Mutating a minibinder against a PadR family regulator

The site on this PadR family transcriptional regulator from Hyphomicrobiales posed a mixed chemical problem. Its helices offered nonpolar and aromatic side chains close beside acidic ones, so a binder had to cover an oily surface while accommodating the charges next to it. No experimental measurements went into this work: all structures and effects on binding were predicted by computation.

Target sequence: MNVRTVCLAILQFSDATGYEIKKMSTEEQFSYFIDASFGSIYPALSRLQEDGCVTVREEYESGKPPRKVYSITDKGREELIESLQVLPRPDTFKSEFLLIALCAGLLDRDTIVRAIDKRISDLKKDFEMFDEAQSCAENGPAGLSWVADYGRFVHEASLQYLLEHRGRLEALTLAPDRPSEAAE

Starting binder, 92 residues: GDDDDDDRSASPGKLTMMAVIIIFLRYGNNNPEVIRSMNEAQLERWIRQVERLLRRLIASGDPRFRRHIRQARRLIRKLKRRLREVRRERRR

Backbone model:
Amino acid sequence: MNVRTVCLAILQFSDATGYEIKKMSTEEQFSYFIDASFGSIYPALSRLQEDGCVTVREEYESGKPPRKVYSITDKGREELIESLQVLPRPDTFKSEFLLIALCAGLLDRDTIVRAIDKRISDLKKDFEMFDEAQSCAENGPAGLSWVADYGRFVHEASLQYLLEHRGRLEALTLAPDRPSEAAE
Amino acid sequence: GDDDDDDRSASPGKLTMMAVIIIFLRYGNNNPEVIRSMNEAQLERWIRQVERLLRRLIASGDPRFRRHIRQARRLIRKLKRRLREVRRERRR
Repeated sequence: MNVRTVCLAILQFSDATGYEIKKMSTEEQFSYFIDASFGSIYPALSRLQEDGCVTVREEYESGKPPRKVYSITDKGREELIESLQVLPRPDTFKSEFLLIALCAGLLDRDTIVRAIDKRISDLKKDFEMFDEAQSCAENGPAGLSWVADYGRFVHEASLQYLLEHRGRLEALTLAPDRPSEAAE
Repeated sequence: GDDDDDDRSASPGKLTMMAVIIIFLRYGNNNPEVIRSMNEAQLERWIRQVERLLRRLIASGDPRFRRHIRQARRLIRKLKRRLREVRRERRR
């Protein structure tokens, strides 16, 4: 997915400054779906404006510098729709926990147990928040409830797998601390 | 903290949940027609829902929800302002 499409997708849901688009693409809502380069956002916005796909206005707040706010146009919306006809690339995925699991044969049992316990604890803390997210999503834009339900399912599956299969991972670790080798 | 503590350091399910929440909050905050089209019962329901969400966001203590909290507070203010307008219009 190219940076033009990212900018248009963000602006479809809300007007935003260039700084806000950069933050949303790298640190907020769209960073959860896609990665975008920091160096590409502002040139892309300039090109989108030249192409008539976005407009810009200055907004003033007392005690602050003026800020430029971008809005999507009908032409920009048409480009967004066309871009989303392209089939999605495979997901990208990063997990420090899975790296620890991959390397379990190099680690002592206590290290693995602490990692498992933390991940289970973190997963369990989220379900009441998921309840509220799903409830709110029913009132949001189309598609949001489906995305929320998908996220809940993945979260539940992750927890269930850990609860059911943690023993197999723990069994891959190094033997318990060797008696002091210096005492040999 | 540093950049390694950003929102991208959560499980896939949690990342999806965080995205859903902020998309909903910005949807309400940045589309005036959404709020203007609501009747009194809808406004009251939304206020209750977003207030519950806000309480859980605060109770989590997770700094990755800082923006979510700001947006939730903003949305509650807009909804309550609109509710007062609707109630005033009904009294006539």

In the starting model, the binder's second helix lay against target residues including Tyr32, Phe33, Met129, Phe130, Leu144 and Val147. Its fourth helix ran past the target's Glu128, Glu132, Cys136 and Asn139. Each variant was made from the running best, initially this starting design, and compared with it.

Variant 1. With leucine in place of Gly13 and proline in place of Arg56, predicted binding was reduced. Leucine filled out glycine's faint contact with the target's Phe130, Gly151 and His155, but the binder's nearby Thr16 lost its packing. Proline kept only target Met129, giving up arginine's salt bridge to Glu128 and contact with Glu132. Proline also disrupts helices, so either mutation could have been responsible.

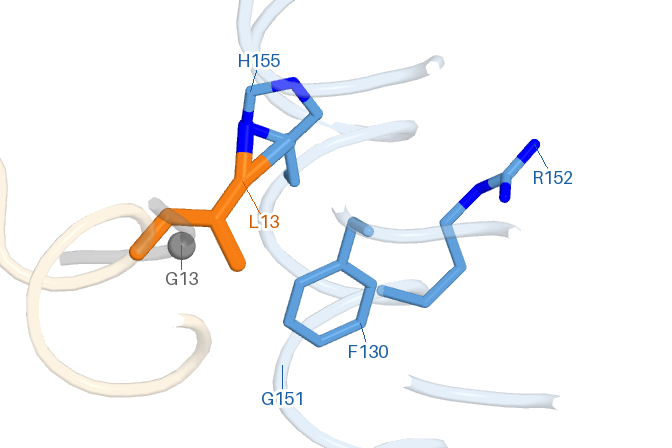
Leucine in place of Gly13 near target Phe130, Gly151 and His155, with the old side chain gray, the new one orange and target residues blue. Here and below, any dashes link polar atoms that lie close in one sampled model; the discussion ignores those that don't recur across predictions.

Variant 2. Serine in place of Asp7 and phenylalanine in place of Tyr27 left predicted binding essentially unchanged. Position 7 had no lasting contact with either side chain. Phenylalanine rested on the target's Gly140 and Pro141 as tyrosine had, suggesting that this loop needed no hydroxyl on the ring.

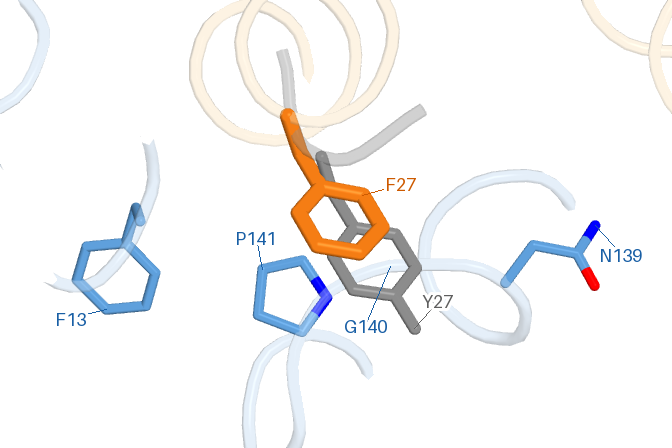
Phenylalanine in place of Tyr27, beside target Gly140 and Pro141.

Variant 3. Glutamine in place of Trp46, with tyrosine in place of Arg56, reduced predicted binding. Glutamine still met the target's Asn139. Tyrosine exchanged the salt bridge to target Glu128 for a hydrogen bond and no longer reached Met129, which also lost contact with the binder's Met17 and Leu57. Poorer coverage of that methionine was a plausible cause.

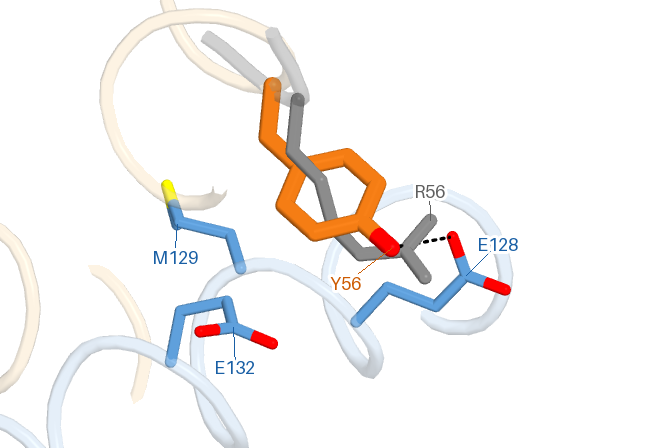
Tyrosine in place of Arg56, with target Glu128, Met129 and Glu132.

Variant 4. Tyrosine in place of Arg8 and phenylalanine in place of Met17 also reduced predicted binding. Position 8 lost its hydrogen bond to the backbone of target Thr26. Phenylalanine kept methionine's partners on the target, Asp126, Met129 and Phe130. A rigid ring may have fitted less comfortably there, although the contacts did not show this.

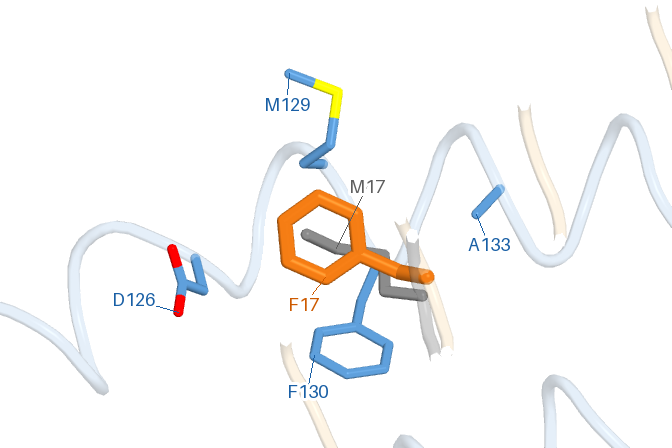
Phenylalanine in place of Met17, among target Asp126, Met129 and Phe130.

Variant 5. Leucine in place of both Arg52 and Phe65 made little difference to predicted binding. Leu52 lay against target Glu132 without arginine's salt bridge, and Leu65 took over the ring's contact with target Met129. The binder's Met17 shifted from Met129 toward the target's Ala148 and Gly151. The salt bridge therefore appeared dispensable in this setting.

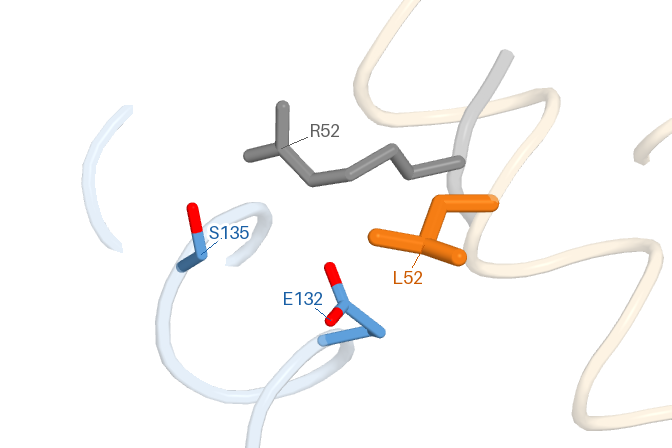
Leucine in place of Arg52, near target Glu132 and Ser135.

Variant 6. With methionine in place of Val20 and tyrosine in place of Arg52, predicted binding was sharply reduced. The complex could not be modelled reliably, leaving the new contacts unknown. Valine had nestled against the target's Leu144, Val147 and Ala148, where a longer chain may have lacked room. The bulky ring replacing arginine beside target Glu132 was another possible cause.

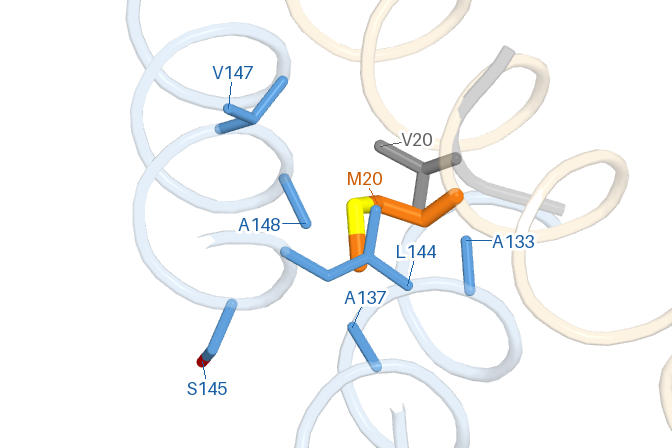
Methionine in place of Val20, overlaid on the earlier design's pose near target Leu144, Val147 and Ala148.

Variant 7. Serine in place of Gly1 and lysine in place of Arg67 left predicted binding about the same. The binder's first residue stayed clear of the target. Lysine lost some of arginine's packing but preserved the salt bridge to target Glu28, while remaining near the like charge of target Lys23. Either basic side chain seemed to serve.

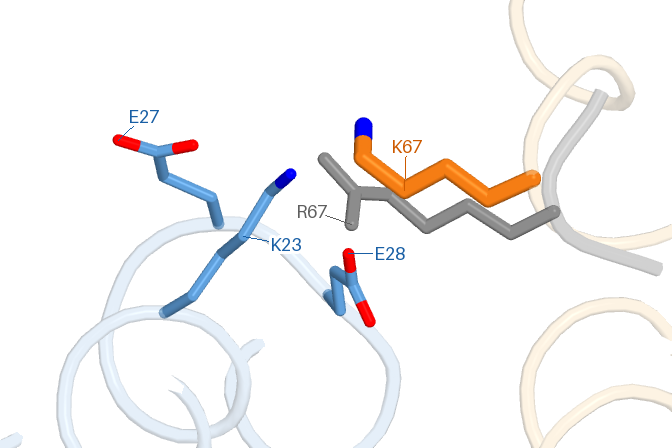
Lysine in place of Arg67, with target Lys23, Glu27 and Glu28.

Variant 8. Serine in place of Met17, together with tryptophan in place of Arg52, greatly reduced predicted binding. No dependable binding arrangement emerged. Small, polar serine would be a poor substitute for methionine against the target's Met129 and Phe130. However, as in variant 6, a large aromatic had also replaced the arginine facing target Glu132, so the blame could not be assigned.

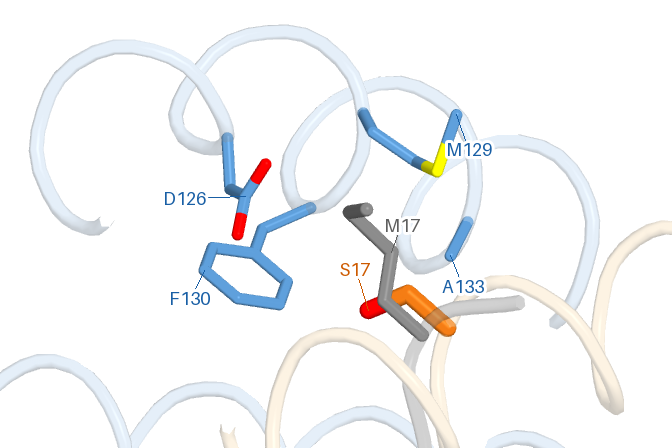
Serine in place of Met17, near target Asp126, Met129 and Phe130.

Variant 9. With glutamine in place of Thr16 and glutamate in place of Val20, predicted binding was much reduced, and the binder's placement became uncertain. The original residues had covered the target's Leu144, Val147, Ala148 and Gly151. Burying longer polar groups there, especially a charged one, would probably strip them of water without supplying replacement partners.

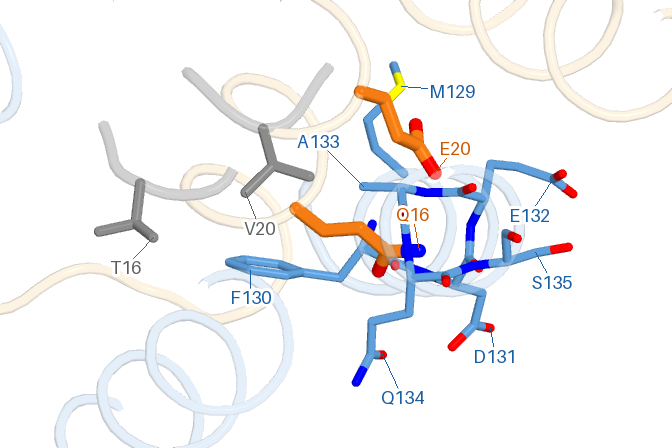
Glutamine in place of Thr16 and glutamate in place of Val20, overlaid on the earlier design's pose with target residues Met129 through Ser135.

Variant 10. Glutamine in place of Arg8 and glutamate in place of Arg26 left predicted binding largely unchanged. The hydrogen bond from position 8 to target Thr26 vanished. Position 26 gave up the target's Met24 and a salt bridge to Glu28, merely grazing Gln29. Neither arginine seemed essential, which made the lost hydrogen bond an unlikely explanation for variant 4.

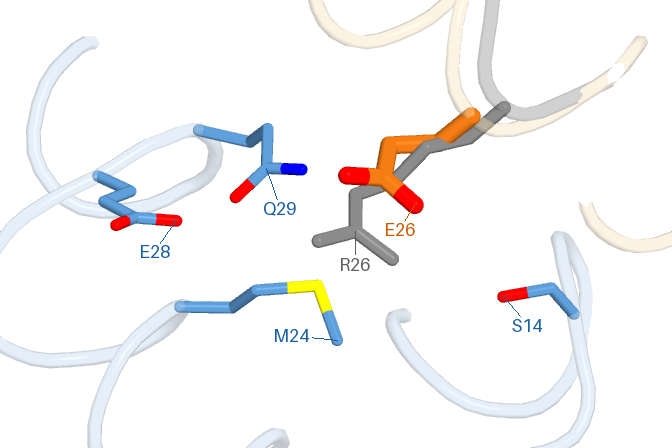
Glutamate in place of Arg26, with target Met24, Glu28 and Gln29.

Variant 11. Histidine in place of Arg26 and proline in place of Leu57 reduced predicted binding severely. Histidine kept target Met24 and lost only a salt bridge that had already looked expendable. Proline abandoned leucine's contact with target Met129, and the binder's Met17 and Arg56 lost that residue too. Distortion of the fourth helix by proline was the likelier explanation.

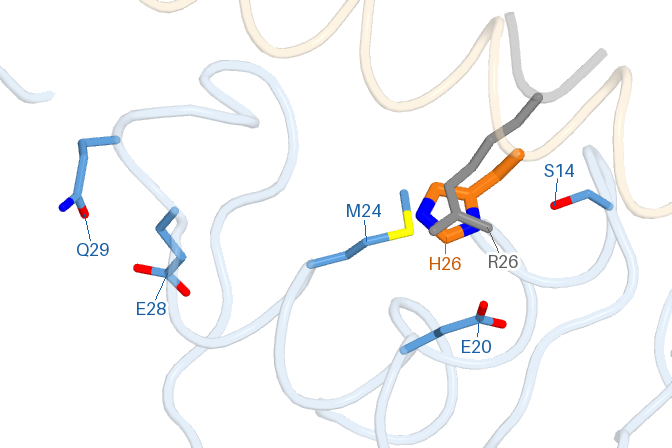
Histidine in place of Arg26, near target Glu20, Met24 and Glu28.

Variant 12. With aspartate in place of Asn30 and glutamate in place of Arg52, predicted binding was reduced. Aspartate kept its contact with target Ser14 and added a hydrogen bond. Glutamate turned the salt bridge with target Glu132 into a meeting of like charges. Since neutral leucine had been tolerated at position 52, repulsion was a more plausible cause than loss of the bridge.

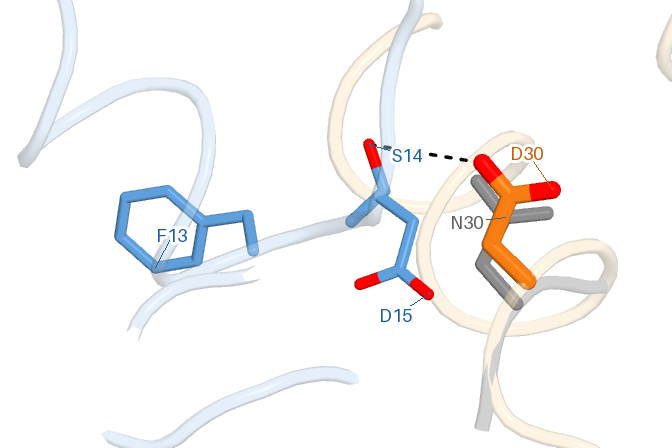
Aspartate in place of Asn30, beside target Phe13, Ser14 and Asp15.

Variant 13. Valine in place of Pro12 and glycine in place of Ile22 improved predicted binding. Proline had touched target Phe93, whereas valine found no consistent partner, and glycine retained only a trace of isoleucine's contact with target Gln29. These losses did not explain the gain, which might have come from a subtle change in how the second helix sat. Both mutations were carried forward in the new running best.

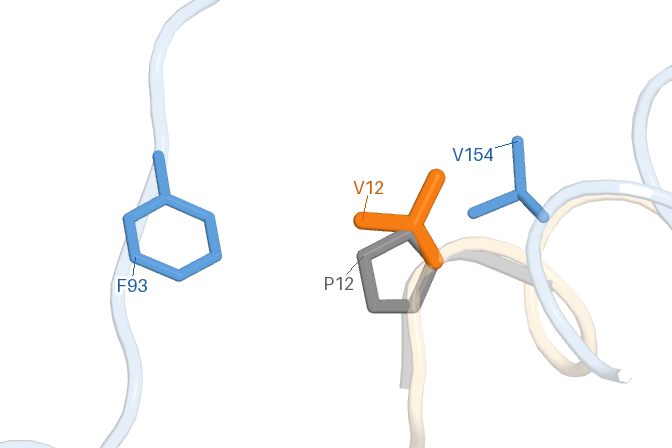
Valine in place of Pro12, with target Phe93 and Val154.

Variant 14. Glycine in place of Asn30 and valine in place of Gln49 left predicted binding effectively unchanged, so neither was kept. Glycine only brushed the target's Ser14 and Asp15. Valine traded hydrogen bonds with the target's Ser135 and Asn139 for packing on Ser135 and Cys136, while the binder's Arg45 picked up Asn139. These exchanges may have balanced out.

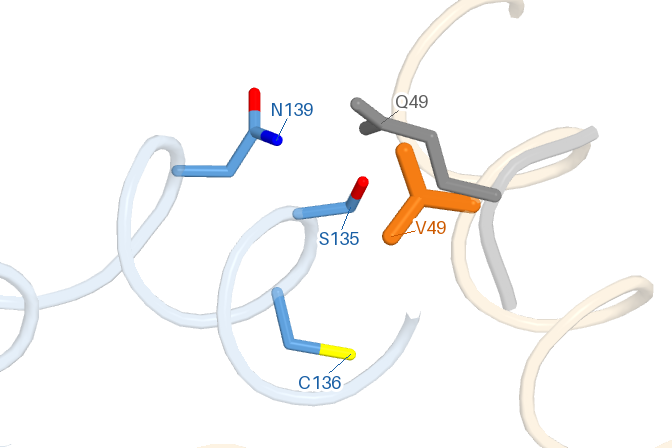
Valine in place of Gln49, near target Ser135, Cys136 and Asn139.

Variant 15. Aspartate in place of Met18, with glutamate in place of Ser60, reduced predicted binding. Aspartate still met target Tyr32, but offered the ring a charge where methionine had offered a nonpolar chain. Glutamate pressed against target Met129 and approached the like charge of Asp126, while the binder's Phe65 lost Met129. Either new acid could have been costly.

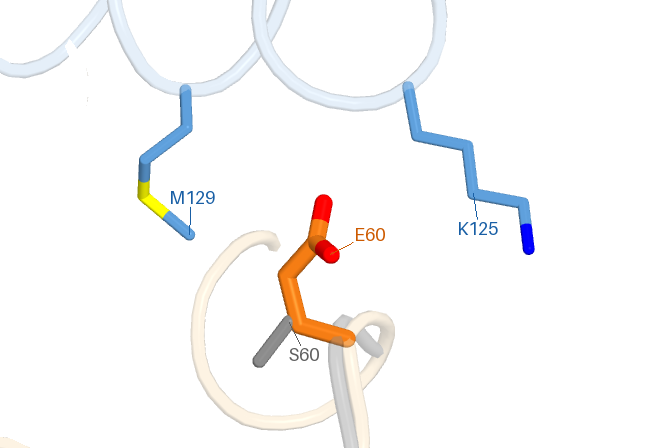
Glutamate in place of Ser60, with target Lys125 and Met129.

Variant 16. With leucine in place of Val12 and methionine in place of Arg56, predicted binding was virtually unchanged, and the running best stood. Leucine reached target Val154. Methionine lost the salt bridge but preserved arginine's packing across the target's Glu128, Met129 and Glu132, which neither proline nor tyrosine had fully done. A long, flexible chain may have mattered more than charge here.

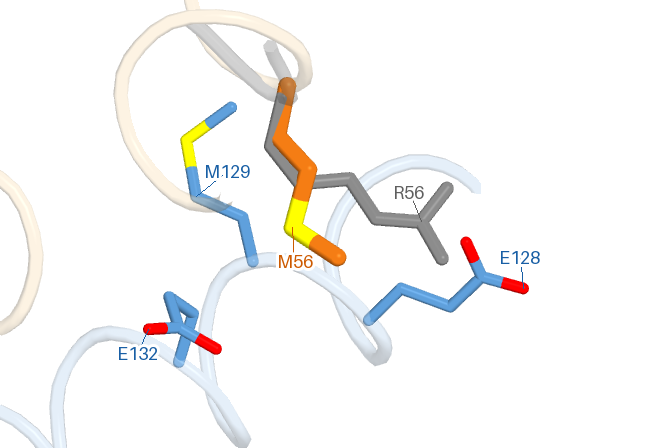
Methionine in place of Arg56, beside target Glu128, Met129 and Glu132.

Variant 17. Isoleucine in place of Thr16 and tyrosine in place of His68 improved predicted binding. Isoleucine kept threonine's contacts with the target's Val147 and Gly151 and extended to Tyr150, plausibly suiting this nonpolar patch by shedding a hydroxyl. Tyrosine skimmed target Gln29, where histidine had made no lasting contact, and the binder's Arg67 was no longer close to the like charge of target Lys23. The mutations' separate contributions were unknown, and both entered the running best.

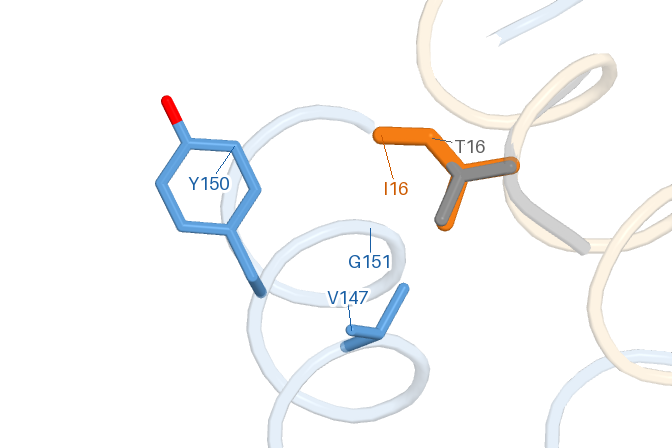
Isoleucine in place of Thr16, against target Val147, Tyr150 and Gly151.

Variant 18. Leucine in place of Met17 and methionine in place of Arg26 left predicted binding about the same and were not kept. Leucine maintained packing on the target's Met129 and Phe130 and added Asp126. Arg26 had by then formed hydrogen bonds with the target's Ser14 and Asp15 and a salt bridge with Glu20. Methionine replaced these with packing on target Phe13, Ser14 and Phe30 while keeping Met24, apparently an even trade.

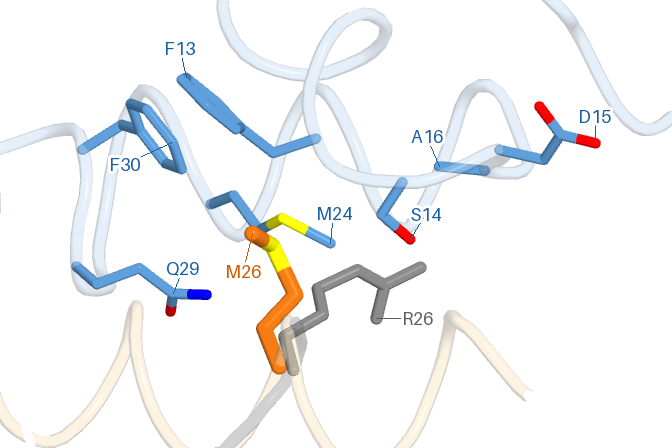
Methionine in place of Arg26, among target Phe13, Ser14, Met24 and Phe30.

The best design overall was variant 17, carrying Val12, Ile16, Gly22 and Tyr68. Its predicted binding was greatly improved over the start, and its interface was modelled with confidence. In that model, the binder's Val12 did settle against the target's Phe93 and Val154.

Final binder: GDDDDDDRSASVGKLIMMAVIGIFLRYGNNNPEVIRSMNEAQLERWIRQVERLLRRLIASGDPRFRRYIRQARRLIRKLKRRLREVRRERRR

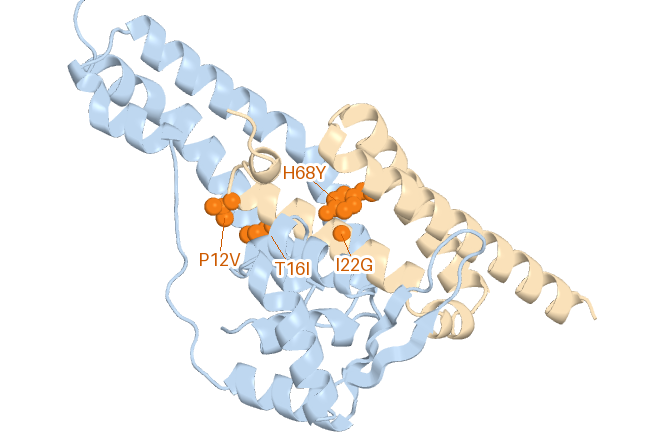
The whole final complex, with the target pale blue, the binder pale orange and side chains that differ from the start as orange spheres.

Because mutations came in pairs, lessons about single positions remained inferences. The predictions favored a nonpolar face on the binder's second helix: isoleucine at 16 against target Val147 and Tyr150, methionine or leucine at 17 against Met129 and Phe130, and compact valine at 20 against Leu144 and Ala148. The binder's Leu15, Met18, Ala19 and Ile23 completed that face over the target's Tyr32 and Phe33. They also favored keeping target Met129 covered, with leucine at binder position 57 and a long, flexible chain at 56. At the margins, either ring tested served at 27 and either base at 67, while 8, 26 and 49 tolerated losing their polar contacts. The predictions argued against proline in the fourth helix, polar or charged replacements on the nonpolar face, large aromatics at 17, 52 or 56, and acids facing the target's Asp126 or Glu132.